# Minibinder mutations at the mouse PDE10A catalytic domain

Target, the PDEase domain of mouse cAMP and cAMP-inhibited cGMP 3',5'-cyclic phosphodiesterase 10A: TSEEWQGLMRFNLPARICRDIELFHFDIGPFENMWPGIFVYMIHRSCGTSCFELEKLCRFIMSVKKNYRRVPYHNWKHAVTVAHCMYAILQNNNGLFTDLERKGLLIACLCHDLDHRGFSNSYLQKFDHPLAALYSTSTMEQHHFSQTVSILQLEGHNIFSTLSSSEYEQVLEIIRKAIIATDLALYFGNRKQLEEMYQTGSLNLHNQSHRDRVIGLMMTACDLCSVTKLWPVTKLTANDIYAEFWAEGDEMKKLGIQPIPMMDRDKRDEVPQGQLGFYNAVAIPCYTTLTQILPPTEPLLKACRDNLNQWEKVIRGE

Starting binder, 66 residues: MEKFKKNIKELFKHFKDKKRYILYFFGYIFSRADEFSEEELYFIKEQATKLDPKYGEAFYDLFLKN

A model of the two together, with the target as the first chain:
Amino acid sequence: TSEEWQGLMRFNLPARICRDIELFHFDIGPFENMWPGIFVYMIHRSCGTSCFELEKLCRFIMSVKKNYRRVPYHNWKHAVTVAHCMYAILQNNNGLFTDLERKGLLIACLCHDLDHRGFSNSYLQKFDHPLAALYSTSTMEQHHFSQTVSILQLEGHNIFSTLSSSEYEQVLEIIRKAIIATDLALYFGNRKQLEEMYQTGSLNLHNQSHRDRVIGLMMTACDLCSVTKLWPVTKLTANDIYAEFWAEGDEMKKLGIQPIPMMDRDKRDEVPQGQLGFYNAVAIPCYTTLTQILPPTEPLLKACRDNLNQWEKVIRGE
Amino acid sequence: MEKFKKNIKELFKHFKDKKRYILYFFGYIFSRADEFSEEELYFIKEQATKLDPKYGEAFYDLFLKN
């Protein structure tokens, strides 16, 4: 509402948060009223206080928040947490990314997970399009980008409207590619290609296709970053992830179908083993390759390894 | 086998709207890979491919390539 974005324009972060926000493992905390202000701070620190008109930025942020689902994990808190991880990566790799890339990537992270179900249902119903119903995980991410564009087009929301036509096109393309990269089907192929380029010494950040792949891996790293927090935060966040799985399992049970242990709330004692599998197959490889390419991101890998060790201790009864 | 296939098909119906959860499913399979026959793993690969060819390829690379 008008009061919300106007209040955001006057918000000031406590000094402790301004200090701690620079850490990769920073937790945005439990006070929801602070999260929009945290994002404004990150924009100002990364891009400058003149990067966007403050009124438009605050309107944009509050409209983005409104379009996230109220679910245990894939929610507004997740969006801000992912944006913070991108902020930390950008701050620790100064000089590697352009002004357009920095502002585009922070916005892409905030918007990457906008309510897909609401948009998809509206889009599918409006057009009655059977091909959209039949396939593709990238189709969902294209809808997230389309929702981002729709918010930018609202009156008083286009934070990019002062850019030249060329720069506007460029930043929208940056955002589109970044949001598409959050399609986790693309992660496995992307990491494999980047690993090969690193091992052969052929990776070149001046080559746009290589650059797009690095940015894609950064988006994956940010999307998964709950595994890179301090253990108490990581453990609590895992409970939220499994709450979503258990709700799906409950629906399967109503249909007379026994869910696999991952989705069965009665088999929660198997969660630590499942987490080991996820870290070993997905998370560790992601942060390992990221660290090889962007050495200042090593704290993410270290934290991920520390949390893997913590899950191993849980399995051993330590 | 027929009970297994039915359960996996039903699980993948739920993944249709929540595709981001499939990585946690791959992690679950990875942690328990020795509990699945090759026939079972190929059936899962087939279901993942129907959802998105890239997920089928990723599953193959993780569990069946070797």
């Amino acid at each position: 509402t008008s009061e919300e974005w106007q209040g955001l324009m006057r918000f000031n972060l406590p000094a402790r948060i301004c200090r701690d926000i620079e850490l990769f493992h920073f937790d945005i905390g439990p006070f929801e009223n602070m999260w929009p202000g945290i994002f404004v701070y990150m924009i100002h620190r990364s891009c400058g206080t003149s990067c966007f008109e403050l009124e438009k930025l605050c309107r944009f942020i509050m409209s983005v928040k409104k379009n996230y689902r109220r679910v245990p994990y894939h929610n507004w808190k997740h969006a801000v947490t992912v944006a913070h991880c991108m902020y930390a990566i950008l701050q620790n790799n100064n000089g590697l990314f352009t002004d357009l890339e920095r502002k585009g990537l922070l916005i892409a992270c905030l918007c990457h997970d906008l309510d897909h179900r609401g948009f998809s249902n509206s889009y599918l119903q409006k057009f009655d399009h059977p091909l959209a119903a039949l396939y593709s995980t990238s189709t969902m991410e294209q809808h997230h980008f389309s929702q981002t564009v729709s918010i930018l087009q609202l009156e008083g929301h286009n934070i990019f409207s002062t850019l030249s036509s060329s720069e506007y096109e460029q930043v929208l393309e940056i955002i589109r590619k970044a949001i598409i990269a959050t399609d986790l089907a693309l992660y496995f192929g992307n990491r494999k290609q980047l690993e090969e380029m690193y091992q052969t010494g052929s990776l070149n950040l001046h080559n746009q296709s290589h650059r797009d792949r690095v940015i894609g891996l950064m988006m994956t790293a940010c999307d998964l970053c709950s595994v890179t927090k301090l253990w108490p935060v990581t453990k609590l966040t895992a409970n939220d992830i499994y709450a979503e799985f258990w709700a799906e399992g409950d629906e399967m049970k109503k249909l007379g179908i026994q869910p696999i242990p991952m989705m069965d709330r009665d088999k929660r004692d198997e969660v630590p083993q499942g987490q080991l599998g996820f870290y070993n197959a997905v998370a560790i490889p992601c942060y390992t390759t990221l660290t090889q390419i962007l050495p200042p991101t090593e704290p993410l890998l270290k934290a991920c390894r520390d949390n893997l060790n913590q899950w191993e201790k849980v399995i051993r009864g330590e | 086998m027929e009970k297994f296939k039915k359960n996996i098909k039903e699980l993948f119906k739920h993944f249709k709207d929540k595709k981001r959860y499939i990585l946690y499913f791959f992690g679950y399979i990875f942690s328990r890979a020795d509990e699945f026959s090759e026939e079972e793993l190929y059936f899962i690969k087939e279901q993942a491919t129907k959802l998105d060819p890239k997920y089928g390829e990723a599953f193959y690379d993780l569990f069946l390539k070797n």

The binder's helix 2 lies in a target pocket lined by Ile241, Phe245 and Phe278. Helix 1 runs past the target loop carrying Ile260, and helix 4 covers target Leu184, Ala185 and Phe188.

All structures and binding outcomes here are computed, not measured. Each variant is compared with the template, the best design so far. Mutated residues are the binder's, and the partners they touch are the target's.

## The end of helix 2 and the helix 4 patch

Ser31→Asp and Arg32→Met replace a serine resting against target Gln273 and an arginine paired with Glu270. Together they are predicted to impair binding severely, and the variant cannot be placed reliably on the target. Losing the salt bridge while adding an acid near Glu270 may be the cause.

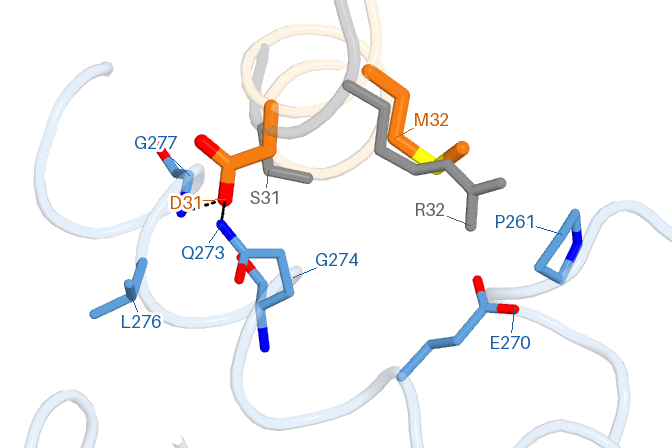
Ser31→Asp and Arg32→Met near target Glu270 and Gln273, with old side chains gray, new ones orange and target residues blue. The close-ups each come from a single predicted structure, whose polar contacts are dashed; the description keeps to bonds found in a majority of the models.

Ala48→Val changes a residue with no lasting target contact, and Tyr55→Phe one that touches Leu184 and Ala185, hydrogen-bonding to the latter's backbone. In the model, this mutant looks like an improvement, and it becomes the template. Val48 stays out of the interface, while Phe55 gives up the hydrogen bond and adds Phe188. A plain ring may suit this nonpolar patch, though neither mutation is tested alone.

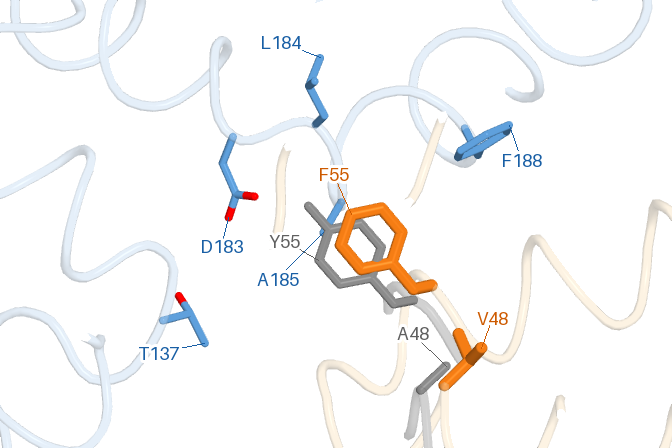
Tyr55→Phe and Ala48→Val, with target Leu184, Ala185 and Phe188.

## The pocket and helix 1

Arg20→Leu removes contact with target His74 and salt bridges to Asp113 and Asp223, while Tyr24→Phe trims a ring set against Ile241, Phe245 and Phe278. With both applied, predicted binding goes up, and both are kept. Leu20 meets Tyr73, His74 and Ile241, Phe24 adds Tyr242 and Gln275, and binder Lys19 now pairs with Glu141. Burying nonpolar groups here plausibly costs less than burying a charge and a hydroxyl.

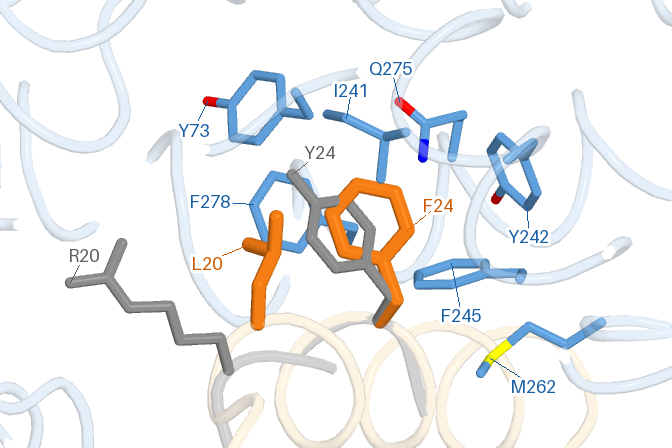
Tyr24→Phe and Arg20→Leu among target Tyr73, Ile241, Tyr242, Phe245 and Phe278.

Leu11→Trp and Asp61→Tyr alter a leucine lying on target Ile260 and Met263 and an aspartate paired with Lys192. Computed affinity comes out far behind the template's. Trp11 keeps only Ile260, and Tyr61 merely grazes Lys192. Either a poorly fitting indole or the lost salt bridge could be responsible.

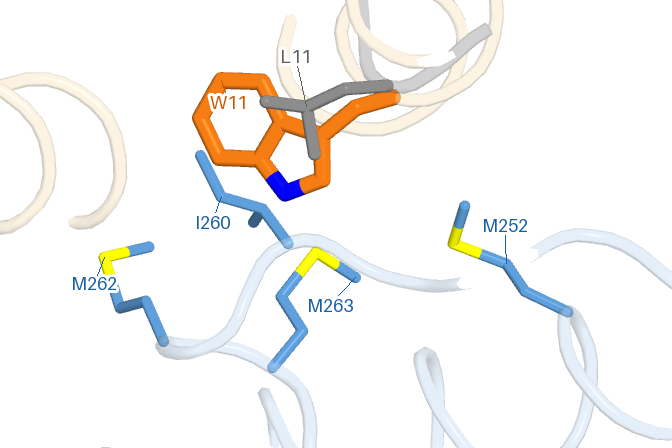
Leu11→Trp beside target Met252, Ile260 and Met263.

Glu10→Gly strips a side chain touching target Ile257, and Gly27→Tyr adds one where helix 2 skims Gly274, Gly277 and Phe278. The predicted grip is greatly loosened, with no dependable binding geometry. Tyrosine probably lacks room, and the new glycine may also weaken helix 1.

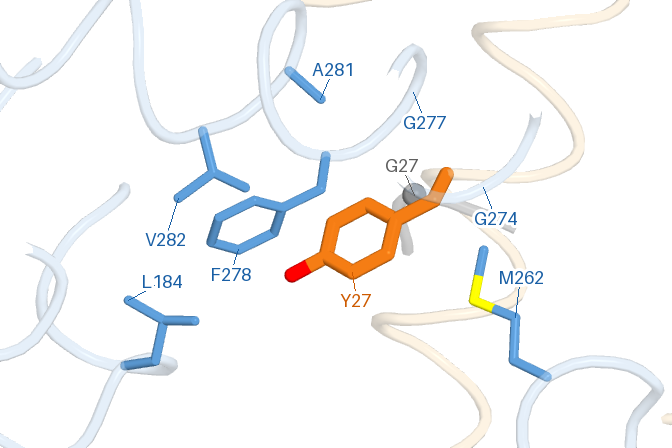
Gly27→Tyr facing target Gly274, Gly277 and Phe278.

## The rim and the middle of helix 2

Asn7→Gln lengthens a residue with no persistent contact, and Phe30→Tyr modifies a ring on target Gly277, Asn280 and Ala281. The pair is predicted to improve binding and joins the template. Gln7 reaches Ile260 and hydrogen-bonds to the Gln258 backbone, while Tyr30 keeps the same partners. Glutamine's longer reach may help, but the two effects are not separated.

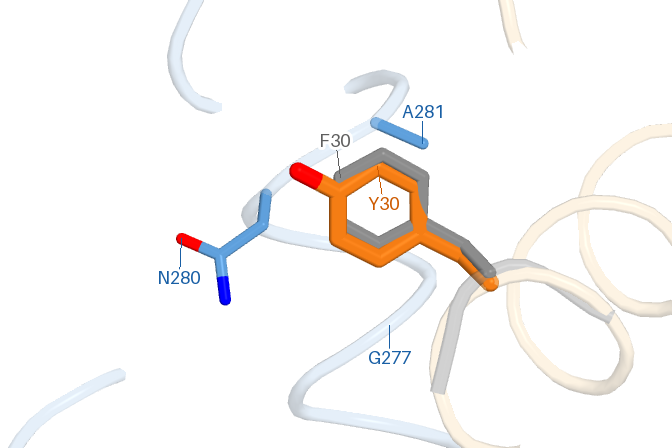
Phe30→Tyr against target Gly277, Asn280 and Ala281.

Tyr21→Leu replaces a ring touching target Glu244 and Phe245, and Phe55→Glu the ring on Leu184, Ala185 and Phe188. This mutant looks like a big step backward in the prediction, which finds no convincing placement. A carboxylate on the nonpolar patch is a likely culprit.

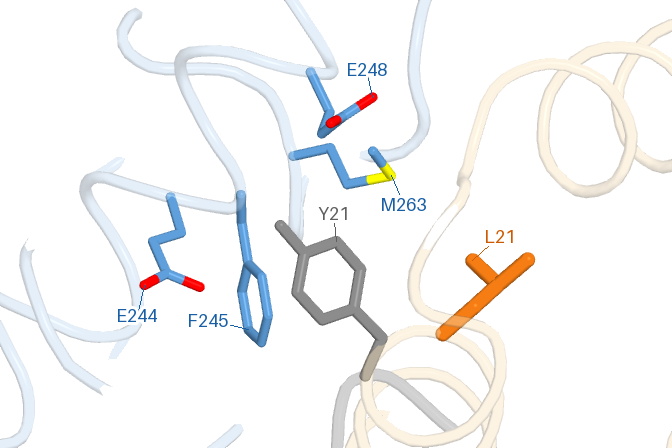
Tyr21→Leu, laid onto the earlier design's pose, near target Glu244 and Phe245.

Phe26→Ser removes a ring from target Phe188, and Gly27→Ile fills the gap beside Gly274, Gly277 and Phe278. With these applied, binding is expected to fall sharply, and the modelled position becomes uncertain. Lost aromatic contact and crowding at position 27 could each contribute.

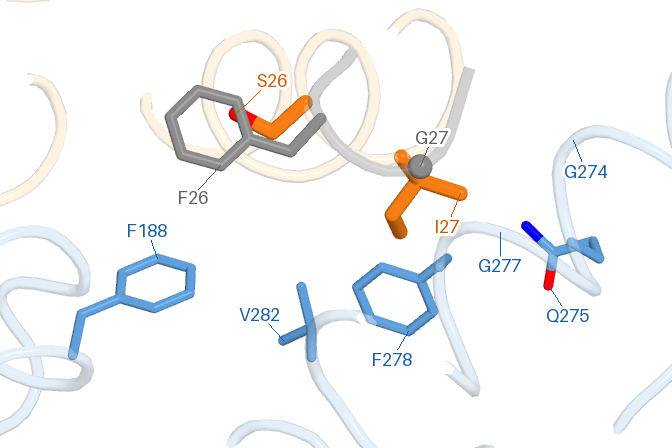
Gly27→Ile and Phe26→Ser, laid onto the earlier design's pose, with target Phe188, Gly274, Gly277 and Phe278.

## Along the target's Ile260 loop

Leu11→Glu changes the contact with target Ile260 and Met263, and Tyr28→Gln the ring spanning Ile260, Pro261 and Met262. Predicted affinity comes out behind the template's. Glu11 touches Met252 and Ile260 and hydrogen-bonds to the Ile260 backbone, but loses Met263. Gln28 retains only Met262, so reduced cover of this nonpolar loop may explain the drop.

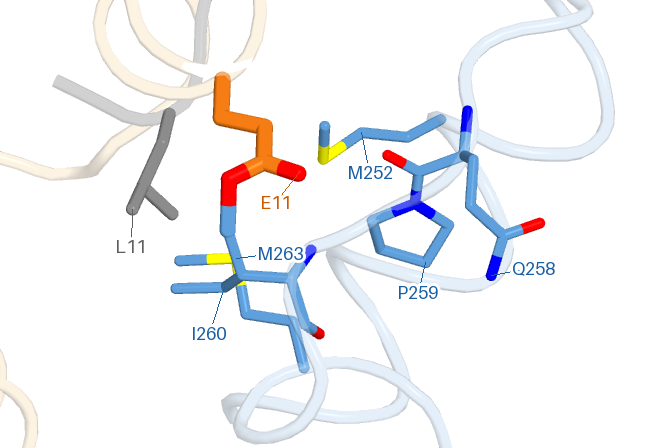
Leu11→Glu beside target Met252, Ile260 and Met263.

Leu11→Asn alters the same leucine, alongside Asp17→Asn at a residue hydrogen-bonded to target Ser122. The computed grip stays about as it was, and so the template stands. Asn11 hydrogen-bonds to the backbone of Gln258 and Ile260, and Asn17 lies against Asn121. The new bonds may offset binder Tyr28 slipping off Ile260 and Met262.

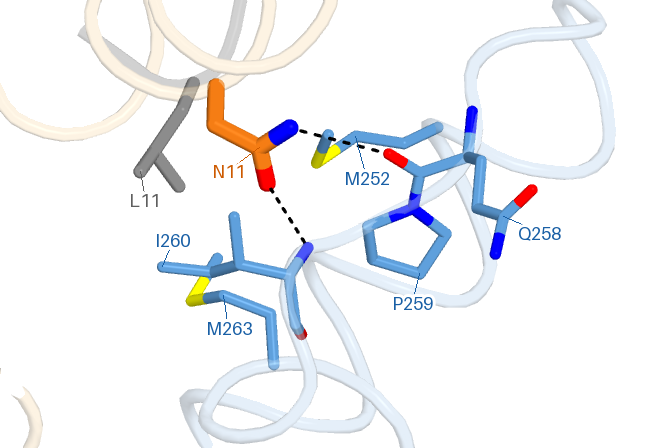
Leu11→Asn beside target Gln258, Pro259 and Ile260.

## The pocket walls and the Phe188 patch

Leu20→Phe enlarges a residue among target Tyr73, Leu184 and Ile241, while Leu62→Ala shortens one on Phe188. The pair is expected to impair binding. Phe20 adds His74, but Ala62 loses its hold on the target and binder Phe24 leaves Gln275. Uncovering part of Phe188 may outweigh anything the ring adds.

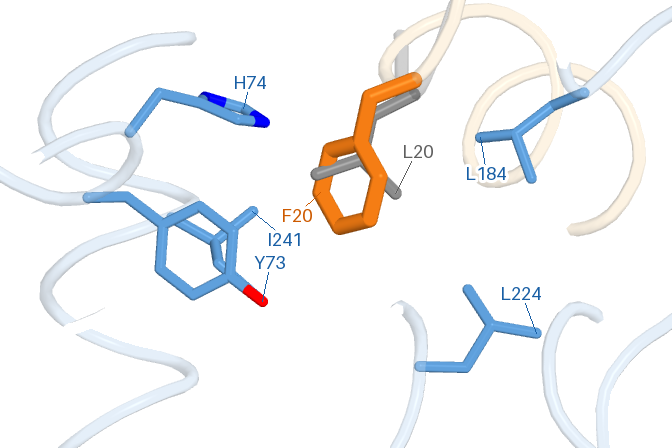
Leu20→Phe among target Tyr73, His74, Leu184 and Ile241.

Leu11→Met changes the residue on target Ile260 and Met263, and Phe55→Tyr restores the hydroxyl beside Leu184, Ala185 and Phe188. As modelled, the mutant looks like a wash and is not kept. Met11 adds Met252 and Tyr55 regains the Ala185 backbone bond, while binder Leu62 leaves Phe188. Either ring seems acceptable at position 55.

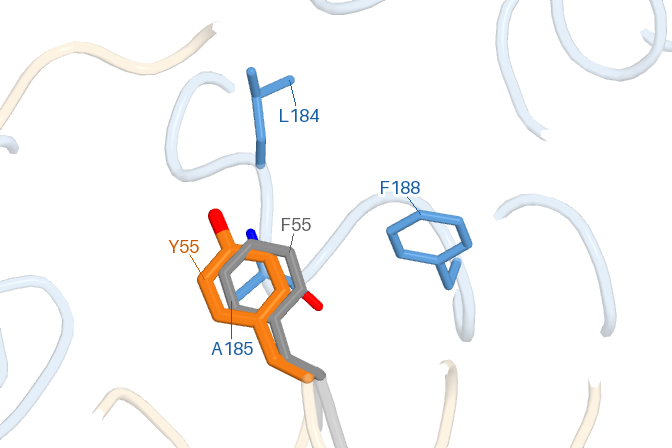
Phe55→Tyr against target Leu184, Ala185 and Phe188.

Leu23→Trp enlarges a residue enclosed by target Leu184, Phe188, Phe278 and Val282, and Lys54→Val shortens one on Ala185 and Leu186. With both applied, predicted binding goes down steeply. Trp23 adds Tyr187, Thr220, Leu224 and a bond to the Leu184 backbone, yet binder Leu20 leaves Ile241 and Phe24 leaves Gln275. The indole may wedge helix 2 out of position, and Val54 also loses Leu186.

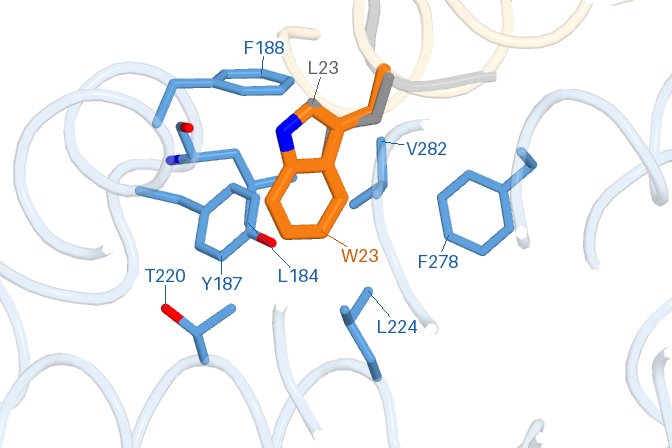
Leu23→Trp among target Leu184, Tyr187, Phe188, Leu224 and Phe278.

Phe24→Tyr returns a hydroxyl to the ring among target Ile241, Tyr242, Phe245, Gln275 and Phe278, while Gly27→Gln adds bulk facing Gly274, Gly277 and Phe278. Computed affinity comes out far behind, without a trustworthy bound arrangement. Earlier designs accommodate Tyr24, so crowding by Gln27 is the likelier cause.

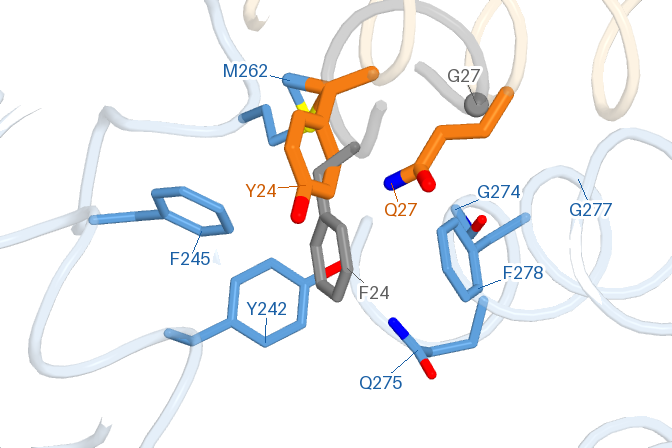
Phe24→Tyr and Gly27→Gln near target Tyr242, Phe245, Gly274 and Phe278.

## Helix 1 and the start of helix 2

Glu10→Pro replaces a residue on target Met252 and Ile257, and Tyr21→Trp one on Glu244 and Phe245. The predicted grip is essentially unchanged, as is the template. Pro10 keeps only Ile257, while Trp21 adds Glu248. The contacts do not explain why a helix-straining proline is tolerated.

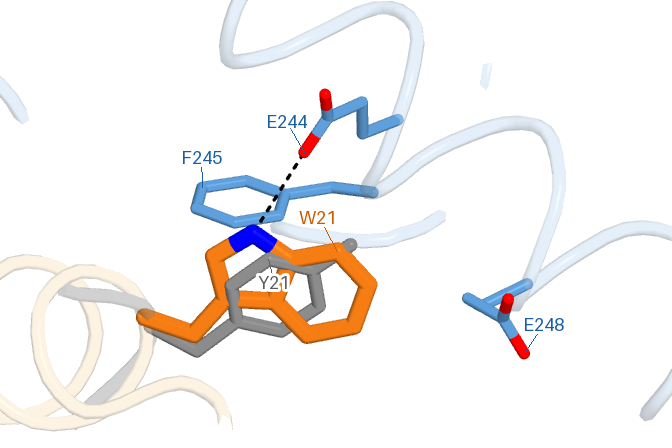
Tyr21→Trp beside target Glu244, Phe245 and Glu248.

Glu10→Ile changes the contact with target Met252 and Ile257, and Lys19→Trp replaces a lysine paired with Glu141 and Asp183. The pair is predicted to impair binding heavily. Ile10 keeps Ile257, but Trp19 only brushes Thr182 and Leu184. Since even proline is tolerated at position 10, the lost salt bridges are the stronger suspect.

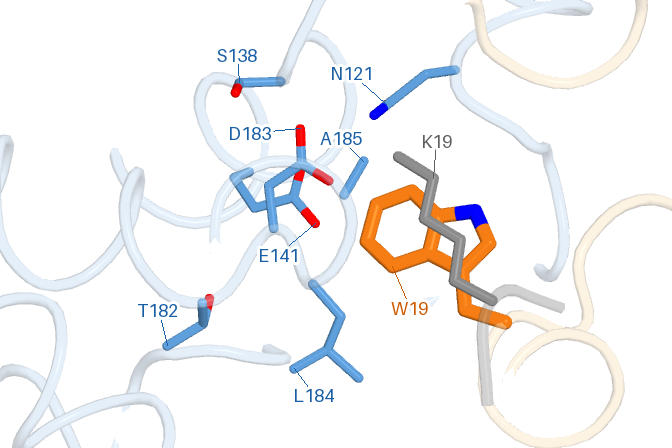
Lys19→Trp near target Glu141, Thr182, Asp183 and Leu184.

Asp17→Gly removes the hydrogen bond to target Ser122, and Tyr21→Leu again replaces the ring on Glu244 and Phe245. The modelled mutant looks like an improvement and becomes the template. Leu21 nestles against Phe245, Met262 and Met263, and Gly17 grazes Met140, though binder Gln7 loses its backbone bond. Leucine may suit these methionines, and glycine may relax the loop. This result also points to Glu55 as the problem in the earlier Leu21 variant.

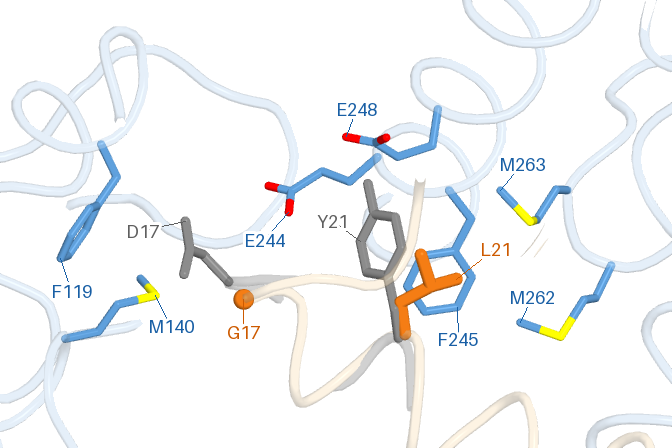
Tyr21→Leu and Asp17→Gly, with target Met140, Phe245, Met262 and Met263.

## What the predictions favor

The best design overall carries Asn7→Gln, Asp17→Gly, Arg20→Leu, Tyr21→Leu, Tyr24→Phe, Phe30→Tyr, Ala48→Val and Tyr55→Phe. It is predicted to bind far better than the start, with a confidently modelled interface.

Final sequence: MEKFKKQIKELFKHFKGKKLLILFFFGYIYSRADEFSEEELYFIKEQVTKLDPKFGEAFYDLFLKN

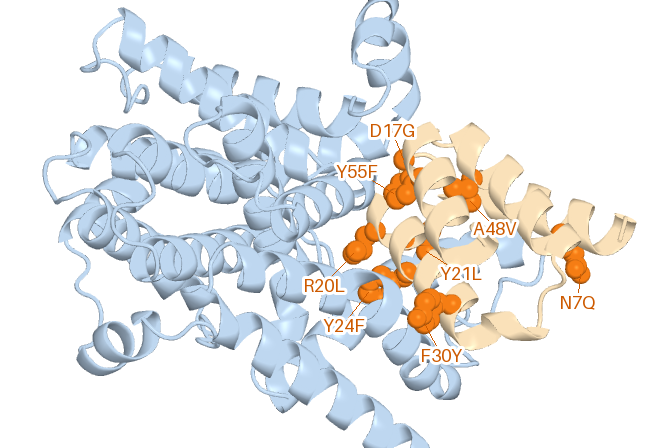
The final complex, with the target pale blue, the binder pale orange and side chains that differ from the start as orange spheres.

Because mutations come in pairs, preferences at single positions are inferences. The predictions favor a nonpolar helix 2, with leucines at binder positions 20, 21 and 23 and phenylalanine at 24 filling the pocket. Gly27 appears to let that helix sit close to target Gly274, Gly277 and Phe278, as every variant replacing it fares far worse.

On the flanks, they favor Phe26, Leu62 and an aromatic ring at 55 around target Phe188, and Tyr28 along the Ile260 loop. Binder position 11 accepts leucine, methionine or asparagine. Charges are favored where they have partners: binder Lys19 with target Glu141 and Asp183, Arg32 with Glu270, and Asp61 with Lys192.

The changes to avoid are a side chain at 27, an acid at 55, broken salt bridges at 19, 32 or 61, and tryptophan at 11 or 23, even where it adds contacts.